Q: The target is a DsrE family protein from Candidatus Lambdaproteobacteria: MKLGILVVNGDQKNHLEGLARAALERGWSVKVFLNDDGVRLLEDPLLPELAQAGAGISFCETSARSLKIALEKVPRSLKRGTQLQHAMLHQFSDQIVVL

The starting nanobody, numbered sequentially along its chain, is: DVQLVESGGGLVQAGGSLRVSCAASGRTSDTAIYGWFRQAPGKEREFVAAIVVSNGQPYYADSVKGRFTISRDSAKNTVYLQMNSLKPEDTAVYYCAAYLKDPDFFSDGDDDNAYWGQGTQVTVSS

Folding the sequences together gives this model.
């Protein structure tokens, strides 16, 4: 199973963690894309922890700059992306959950 | 083995329009996404637009949204980028890309399982 998690609401940390960890435990492929308000989670240690646990994590750089996230402080395990990665999430996931 | 050939570049005045084309040939049946990128002198290559082959859904960089339109003619295996309201900042070499299956589609580069054209120059004079 290839699970895509699109995060557009930065207040969804607990749902993101629960869903991603449960899916990883089942051996599923987990890809996370942070867009719009969801990029507020870039400052949360949950994201590099999920990446270390095996999730592929990318975020919209334009959204992050608009919210003035200090990109130099974002761990390199969280990949800078664009709307191309948004398109890839939809195209290559078997199921998408929007948070 | 997908070959991509861009065309339609040229010199245009600010406020003008231009359409660039990307002709795809070879094993095009496995292509999932076509994209346009651009690179201005002294700058990194940047994403412009993408189109999903299966449903035609377009995606745009914020800097071009509302001015550029990506489209595809499946009968000709050709992808278009219609560029309206051009600005000098749009001056760049425009590259077409084709993305096949990519199990790790969030890799650090965008070149895994991607094929690239040679580019077409677009110059917008002020």
């Amino acid at each position: 199973m290839k699970l895509g998690i699109l995060v557009v609401n930065g207040d969804q940390k607990n749902h993101l963690e629960g869903l991603a960890r449960a899916a990883l435990e089942r051996g599923w492929s987990v890809k996370v894309f942070l867009n719009d308000d969801g990029v507020r989670l870039l400052e949360d240690p949950l994201l590099p922890e999920l990446a270390q646990a095996g999730a592929g994590i990318s975020f919209c750089e334009t959204s992050a700059r608009s919210l003035k996230i200090a990109l130099e402080k974002v761990p390199r395990s969280l990949k800078r992306g664009t709307q191309l990665q948004h398109a890839m999430l939809h195209q290559f996931s078997d199921q998408i959950v929007v948070l | 083995d997908v070959q991509l050939v861009e065309s339609g570049g040229g010199l245009v005045q600010a406020g003008g329009s231009l359409r660039v084309s990307c002709a795809a040939s070879g094993r095009t049946s496995d292509t999932a996404i076509y994209g346009w990128f651009r690179q201005a002198p002294g700058k990194e290559r940047e994403f412009v637009a993408a189109i999903v082959v299966s449903n035609g859904q377009p995606y745009y960089a914020d800097s071009v949204k509302g001015r550029f339109t990506i489209s595809r003619d499946s009968a000709k295996n050709t992808v278009y980028l219609q560029m309206n309201s051009l600005k000098p900042e749009d001056t760049a070499v425009y590259y077409c890309a084709a993305y096949l299956k990519d199990p790790d589609f969030f890799s650090d580069g965008d070149d895994d399982n991607a094929y690239w054209g040679q580019g077409t120059q677009v110059t917008v004079s002020s």

A: All structures and outcomes here come from a prediction model, so real binding may differ.

Q: What happens when the binder's phenylalanine 106, in CDR3, changes to tryptophan?

A: The variant is level with the start by the score, so the change is not kept. Phe106 lies against the target's Lys31, Gly56, Ser58, Gln85 and Leu89, while the bulkier tryptophan retains only Lys31. New CDR2 contacts with the target's Gln83 and Ala87 may compensate.

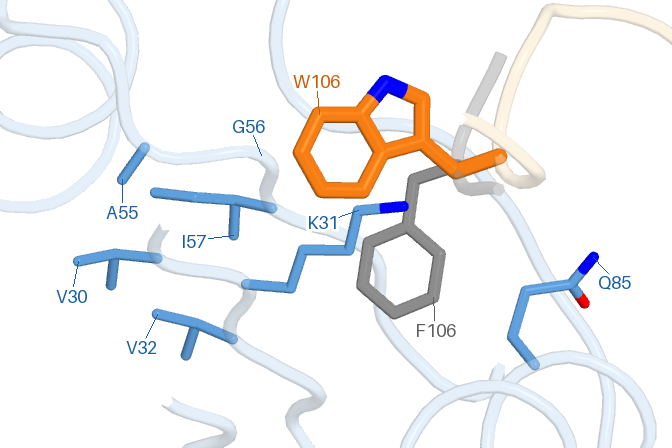
Phenylalanine 106 (gray) to tryptophan (orange), with target residues including Lys31, Gly56 and Gln85 in blue. In every panel, a dashed line is a polar contact in that particular model; the discussion ignores those that don't recur across predictions.

Q: And aspartate 110 to glutamate, also in CDR3?

A: Predicted binding is essentially unchanged, and aspartate stays. Neither acid holds a steady contact with the target here, so the extra length has no evident use.

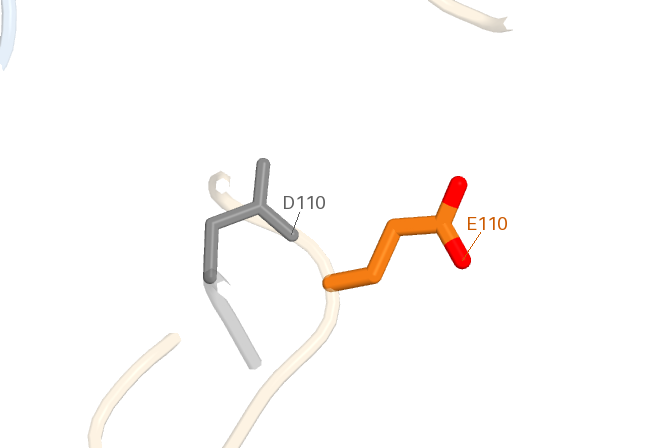
Aspartate 110 to glutamate, with the old binder laid onto the new pose and no target residue close enough to draw.

Q: What about serine 54 to glycine, in CDR2?

A: It ties with the start in silico and is dropped. Glycine gives up the serine's hydrogen bond to the target's Gln91, which suggests that this bond contributes little.

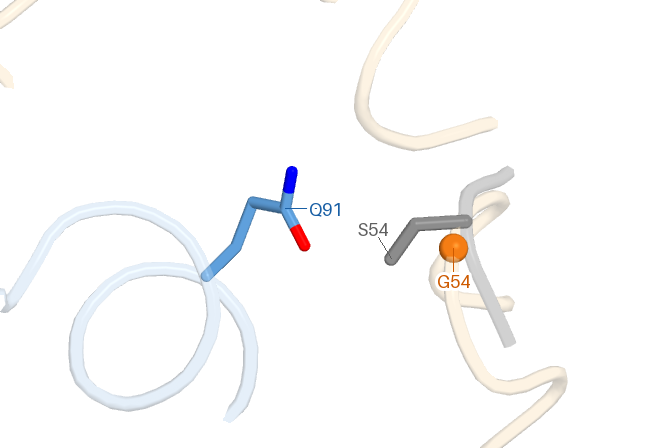
Serine 54 to glycine, beside the target's Gln91.

Q: Suppose valine 52 in CDR2 and proline 103 in CDR3 both change to asparagine?

A: The pair is predicted to improve binding, giving a new best design so far. Like the valine, Asn52 only grazes the target's Ala87 and Gln91, now also brushing His90. Asn103 loses the proline's faint contact with the target's Lys31. Elsewhere, the binder's Asp110 meets the target's Leu84 and hydrogen-bonds to Gln85. Removing a rigid proline might let CDR3 settle differently, but neither change can be credited alone.

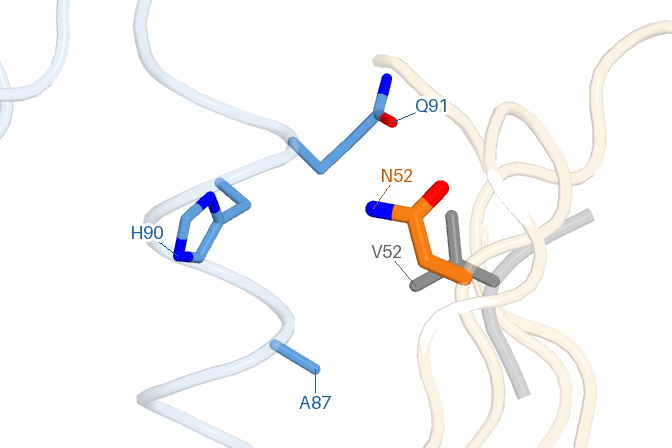
Valine 52 to asparagine, near the target's Ala87, His90 and Gln91.

Q: On that design, what do tyrosine 99 to leucine and phenylalanine 106 to tryptophan do in CDR3?

A: This variant is far inferior by the score and is discarded. Leu99 still touches the target's Leu84 and Met88, as the tyrosine does, but Trp106 loses the target's Ser58 and Leu89. The binder's Asp108 also loses a backbone hydrogen bond to the target's Lys79. This variant alone cannot show which change is responsible.

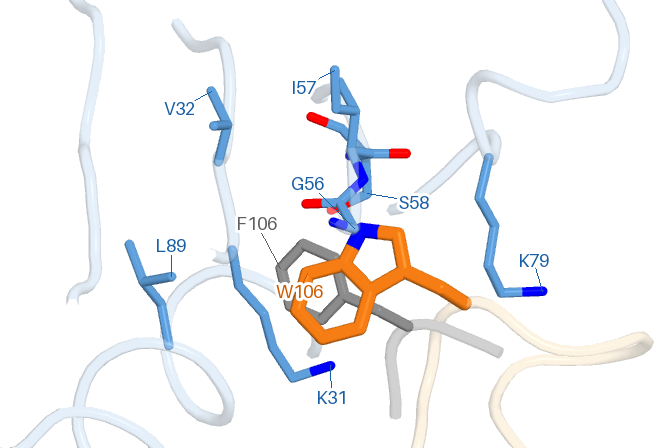
Phenylalanine 106 to tryptophan, among target residues including Lys31, Ser58 and Leu89.

Q: And tyrosine 99 to leucine by itself?

A: It also underperforms the best design so far by a wide margin in silico, so the tryptophan is not needed for a large drop. Leucine keeps the target's Leu84 but loses Met88, and the binder's Asp110 lets go of Leu84 and Gln85. The broad aromatic ring may cover this hydrophobic stretch of helix better and support the neighboring loop.

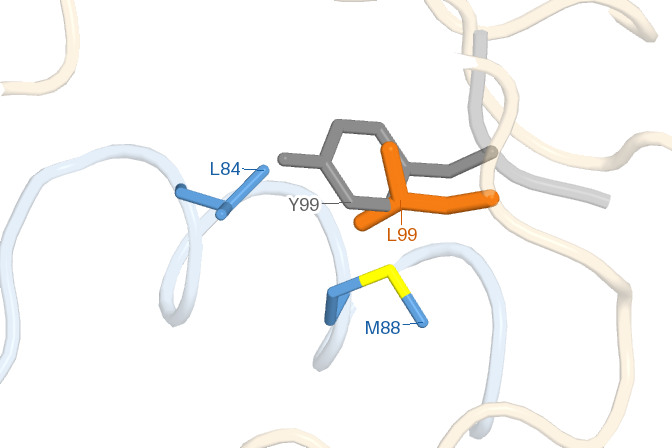
Tyrosine 99 to leucine, against the target's Leu84 and Met88.

Q: How does asparagine 52 to threonine fare?

A: The variant is superior by the score and becomes the best design so far. Where asparagine skims the target's helix, threonine rests against Gln91. In CDR1, the binder's Ala32 gains the target's Phe92, and Ile33 gains both Gln91 and Phe92. A compact, branched side chain with a hydroxyl may let these loops sit more snugly.

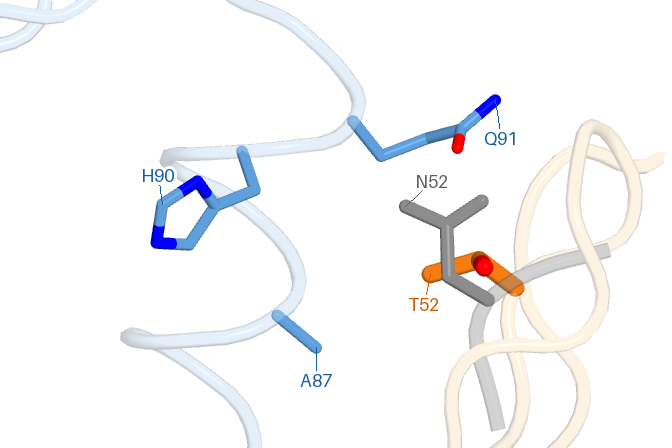
Asparagine 52 to threonine, with the target's Ala87, His90 and Gln91.

Q: With Thr52 in place, what does phenylalanine 106 to tryptophan do?

A: It makes no appreciable difference to predicted binding, and phenylalanine stays. Phe106 nestles between target strands and the helix bearing Gln85 and Leu89. Tryptophan keeps Lys31 but moves to a patch including Lys2, Leu3, Val30 and Ser93, hydrogen-bonding to the backbone of the target's Phe92. It seems to trade one site for a comparable one.

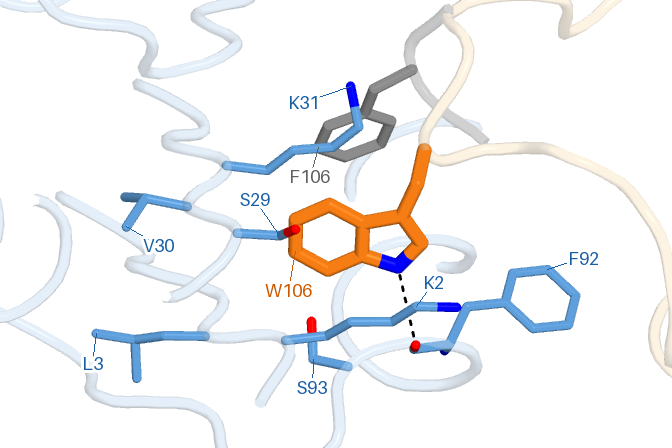
Phenylalanine 106 to tryptophan, with the old binder laid onto the new pose, near the target's Lys2, Lys31 and Phe92.

Q: And tyrosine 99 to leucine on this same design?

A: It is predicted to impair binding severely and is left out. Leucine retains both Leu84 and Met88 on the target, so its own contacts do not explain the drop. The binder's Ala32 and Ile33 lose the target's Phe92, and Phe105 swaps a backbone hydrogen bond with the target's Lys31 for one with Lys79. Again, the tyrosine may help position its surroundings.

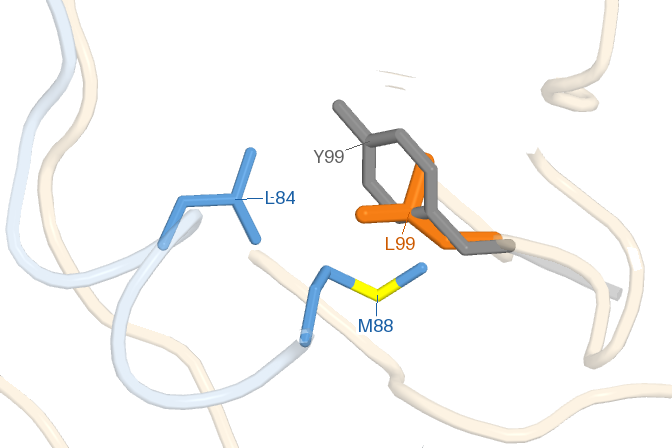
Tyrosine 99 to leucine in the Thr52 design, beside the target's Leu84 and Met88.

Q: What comes of tyrosine 59 to threonine, in CDR2?

A: The variant is far inferior by the score, so tyrosine stays. Its ring lies on the target's His86 and Ala87, a surface that threonine may be too short to cover. The variant cannot be placed reliably on the target, leaving its contacts unknown.

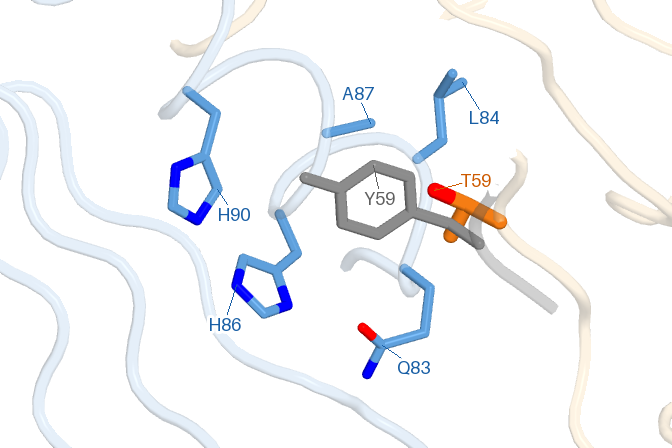
Tyrosine 59 to threonine, with target residues including Gln83, His86 and Ala87.

Q: What if tyrosine 59 changes to aspartate?

A: In silico it underperforms heavily and is set aside. Aspartate touches the target's Gln83 and hydrogen-bonds to His86, but gives up Ala87. The binder's CDR1 also loses the target's Phe92, and Ser54 loses its bond to Gln91. A small polar group apparently cannot replace the ring's broad surface.

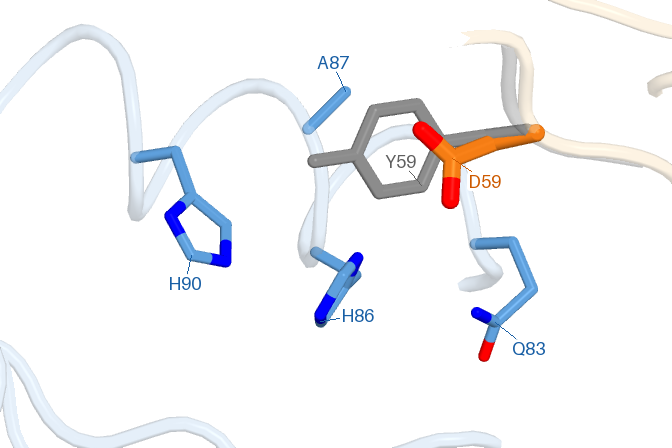
Tyrosine 59 to aspartate, near the target's Gln83, His86, Ala87 and His90.

Q: What is the effect of aspartate 111 to glutamate, in CDR3?

A: It is predicted to improve binding greatly, making this the best design so far. Aspartate has no steady partner, whereas glutamate forms a salt bridge with the target's Lys79, leans on Leu84 and hydrogen-bonds to Gln85. The binder's Asp110 also gains the target's Met88. One extra methylene probably brings the same negative charge within reach of the lysine.

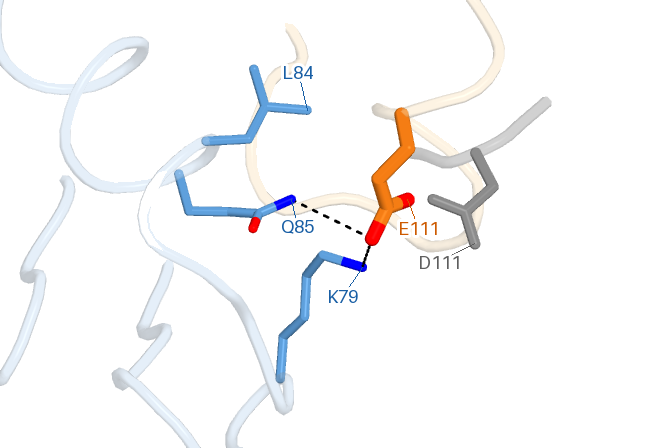
Aspartate 111 to glutamate, with the target's Lys79, Leu84 and Gln85.

Q: How about lysine 101 to tryptophan with glutamate 111 to tyrosine, both in CDR3?

A: The combination is inferior by the score and is not adopted. Trp101 touches the target's Phe92 just as lysine does, while Tyr111 loses all the glutamate's contacts. The salt bridge from the binder's Asp110 to the target's Lys79 also goes, although Asp108 forms one instead. Losing the acid at 111 is a plausible cause, but the changes are not separated.

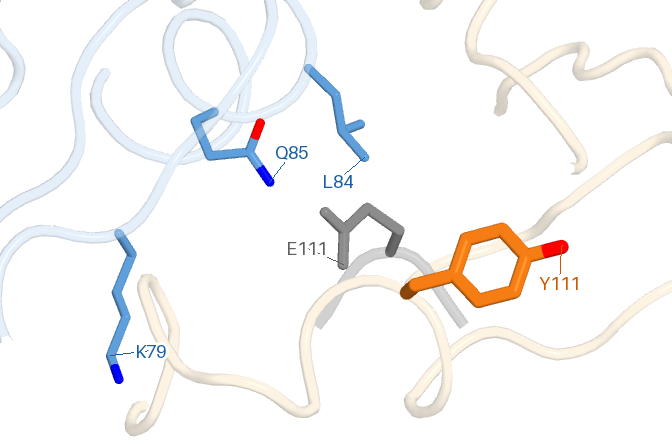
Glutamate 111 to tyrosine, beside the target's Lys79, Leu84 and Gln85.

Q: And asparagine 103 to aspartate with serine 107 to threonine, in the same loop?

A: Together they are predicted to impair binding, so neither is kept. Asp103 makes a salt bridge with the target's Lys2, where asparagine has no steady partner. Ser107 brushes the target's Lys79, while Thr107 meets Gly56. However, the binder's Phe105 loses its packing and backbone hydrogen bond with the target's Lys31, and framework Phe37 loses the target's Leu84. The new contacts may come at the cost of displacing the loop.

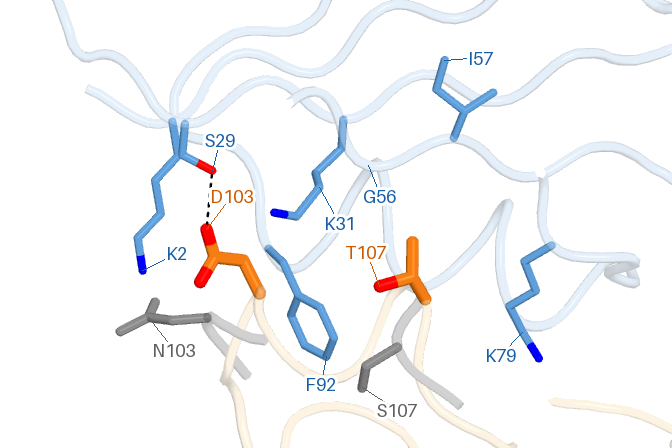
Asparagine 103 to aspartate and serine 107 to threonine, with target residues including Lys2, Lys31, Gly56 and Lys79.

Q: What does isoleucine 33 to glutamate do in CDR1?

A: It strongly underperforms in silico, and isoleucine stays. Ile33 sits against the target's Ala87, Met88, Gln91 and Phe92, a largely nonpolar patch where burying a charge is likely to be costly. The variant's position on the target is too uncertain to assign contacts.

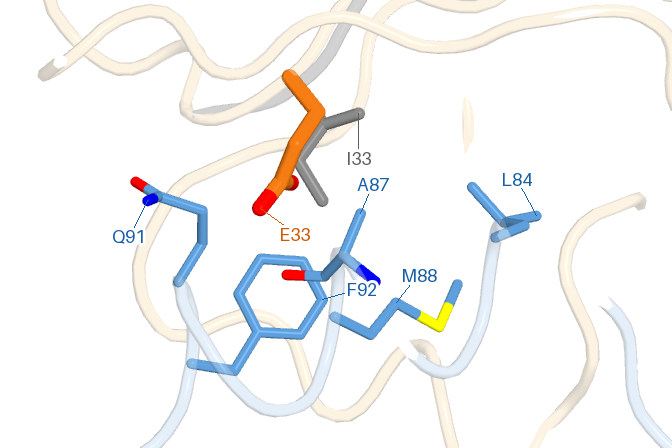
Isoleucine 33 to glutamate, with the variant laid onto the earlier pose, by the target's Ala87, Met88, Gln91 and Phe92.

Q: What about threonine 52 to aspartate in CDR2, with leucine 100 to isoleucine in CDR3?

A: By the score the pair is far inferior, and it is dropped. Asp52 keeps contact with the target's Gln91 and adds a hydrogen bond, while Ile100 loses the leucine's light touch on the target's Phe92. The binder's Ile33 also loses Phe92, and Phe105 loses the target's Lys31 and Leu89. That lost packing may outweigh the new bond, though either change could be responsible.

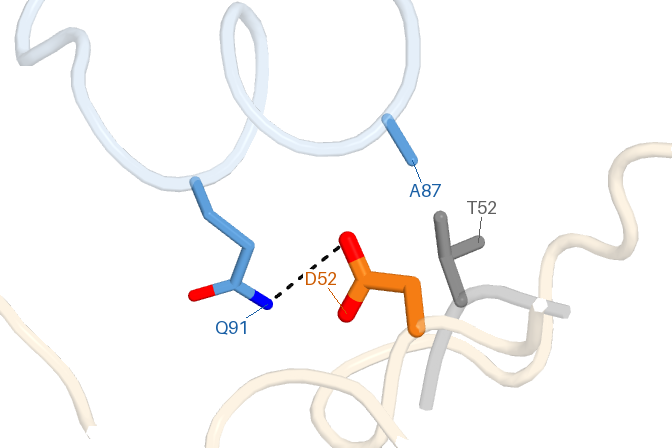
Threonine 52 to aspartate, near the target's Ala87 and Gln91.

Q: Which design is best overall?

A: The one combining valine 52 to threonine, proline 103 to asparagine and aspartate 111 to glutamate. It is far superior to the start by the score, with a confidently predicted interface: DVQLVESGGGLVQAGGSLRVSCAASGRTSDTAIYGWFRQAPGKEREFVAAITVSNGQPYYADSVKGRFTISRDSAKNTVYLQMNSLKPEDTAVYYCAAYLKDNDFFSDGDEDNAYWGQGTQVTVSS

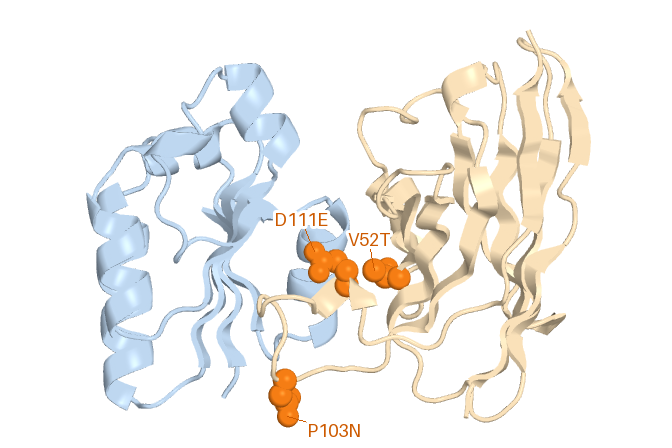
The final complex, with the target pale blue, the binder pale orange and the side chains that differ from the start as orange spheres.

Q: What does this target want from a binder?

A: The predictions favor hydrophobic and aromatic cover along the target's helix from Gln83 to Phe92. The binder supplies Ile33 against Met88 and Phe92, Tyr59 over His86 and Ala87, and Tyr99 on Leu84 and Met88. Its Phe105 and Phe106 span the target's Lys31 and Leu89, with tryptophan tolerated at 106 but offering no gain. Framework Phe37 and Phe47 also touch the target's Leu84, though neither is varied.

At the edges, the predictions favor a compact threonine at binder position 52, beside the target's Gln91, and an acid at 111 long enough to reach the target's Lys79 and Gln85. They argue against a negative charge at 33, smaller nonaromatic side chains at 59 or 99, and new polar contacts that come at the expense of established packing.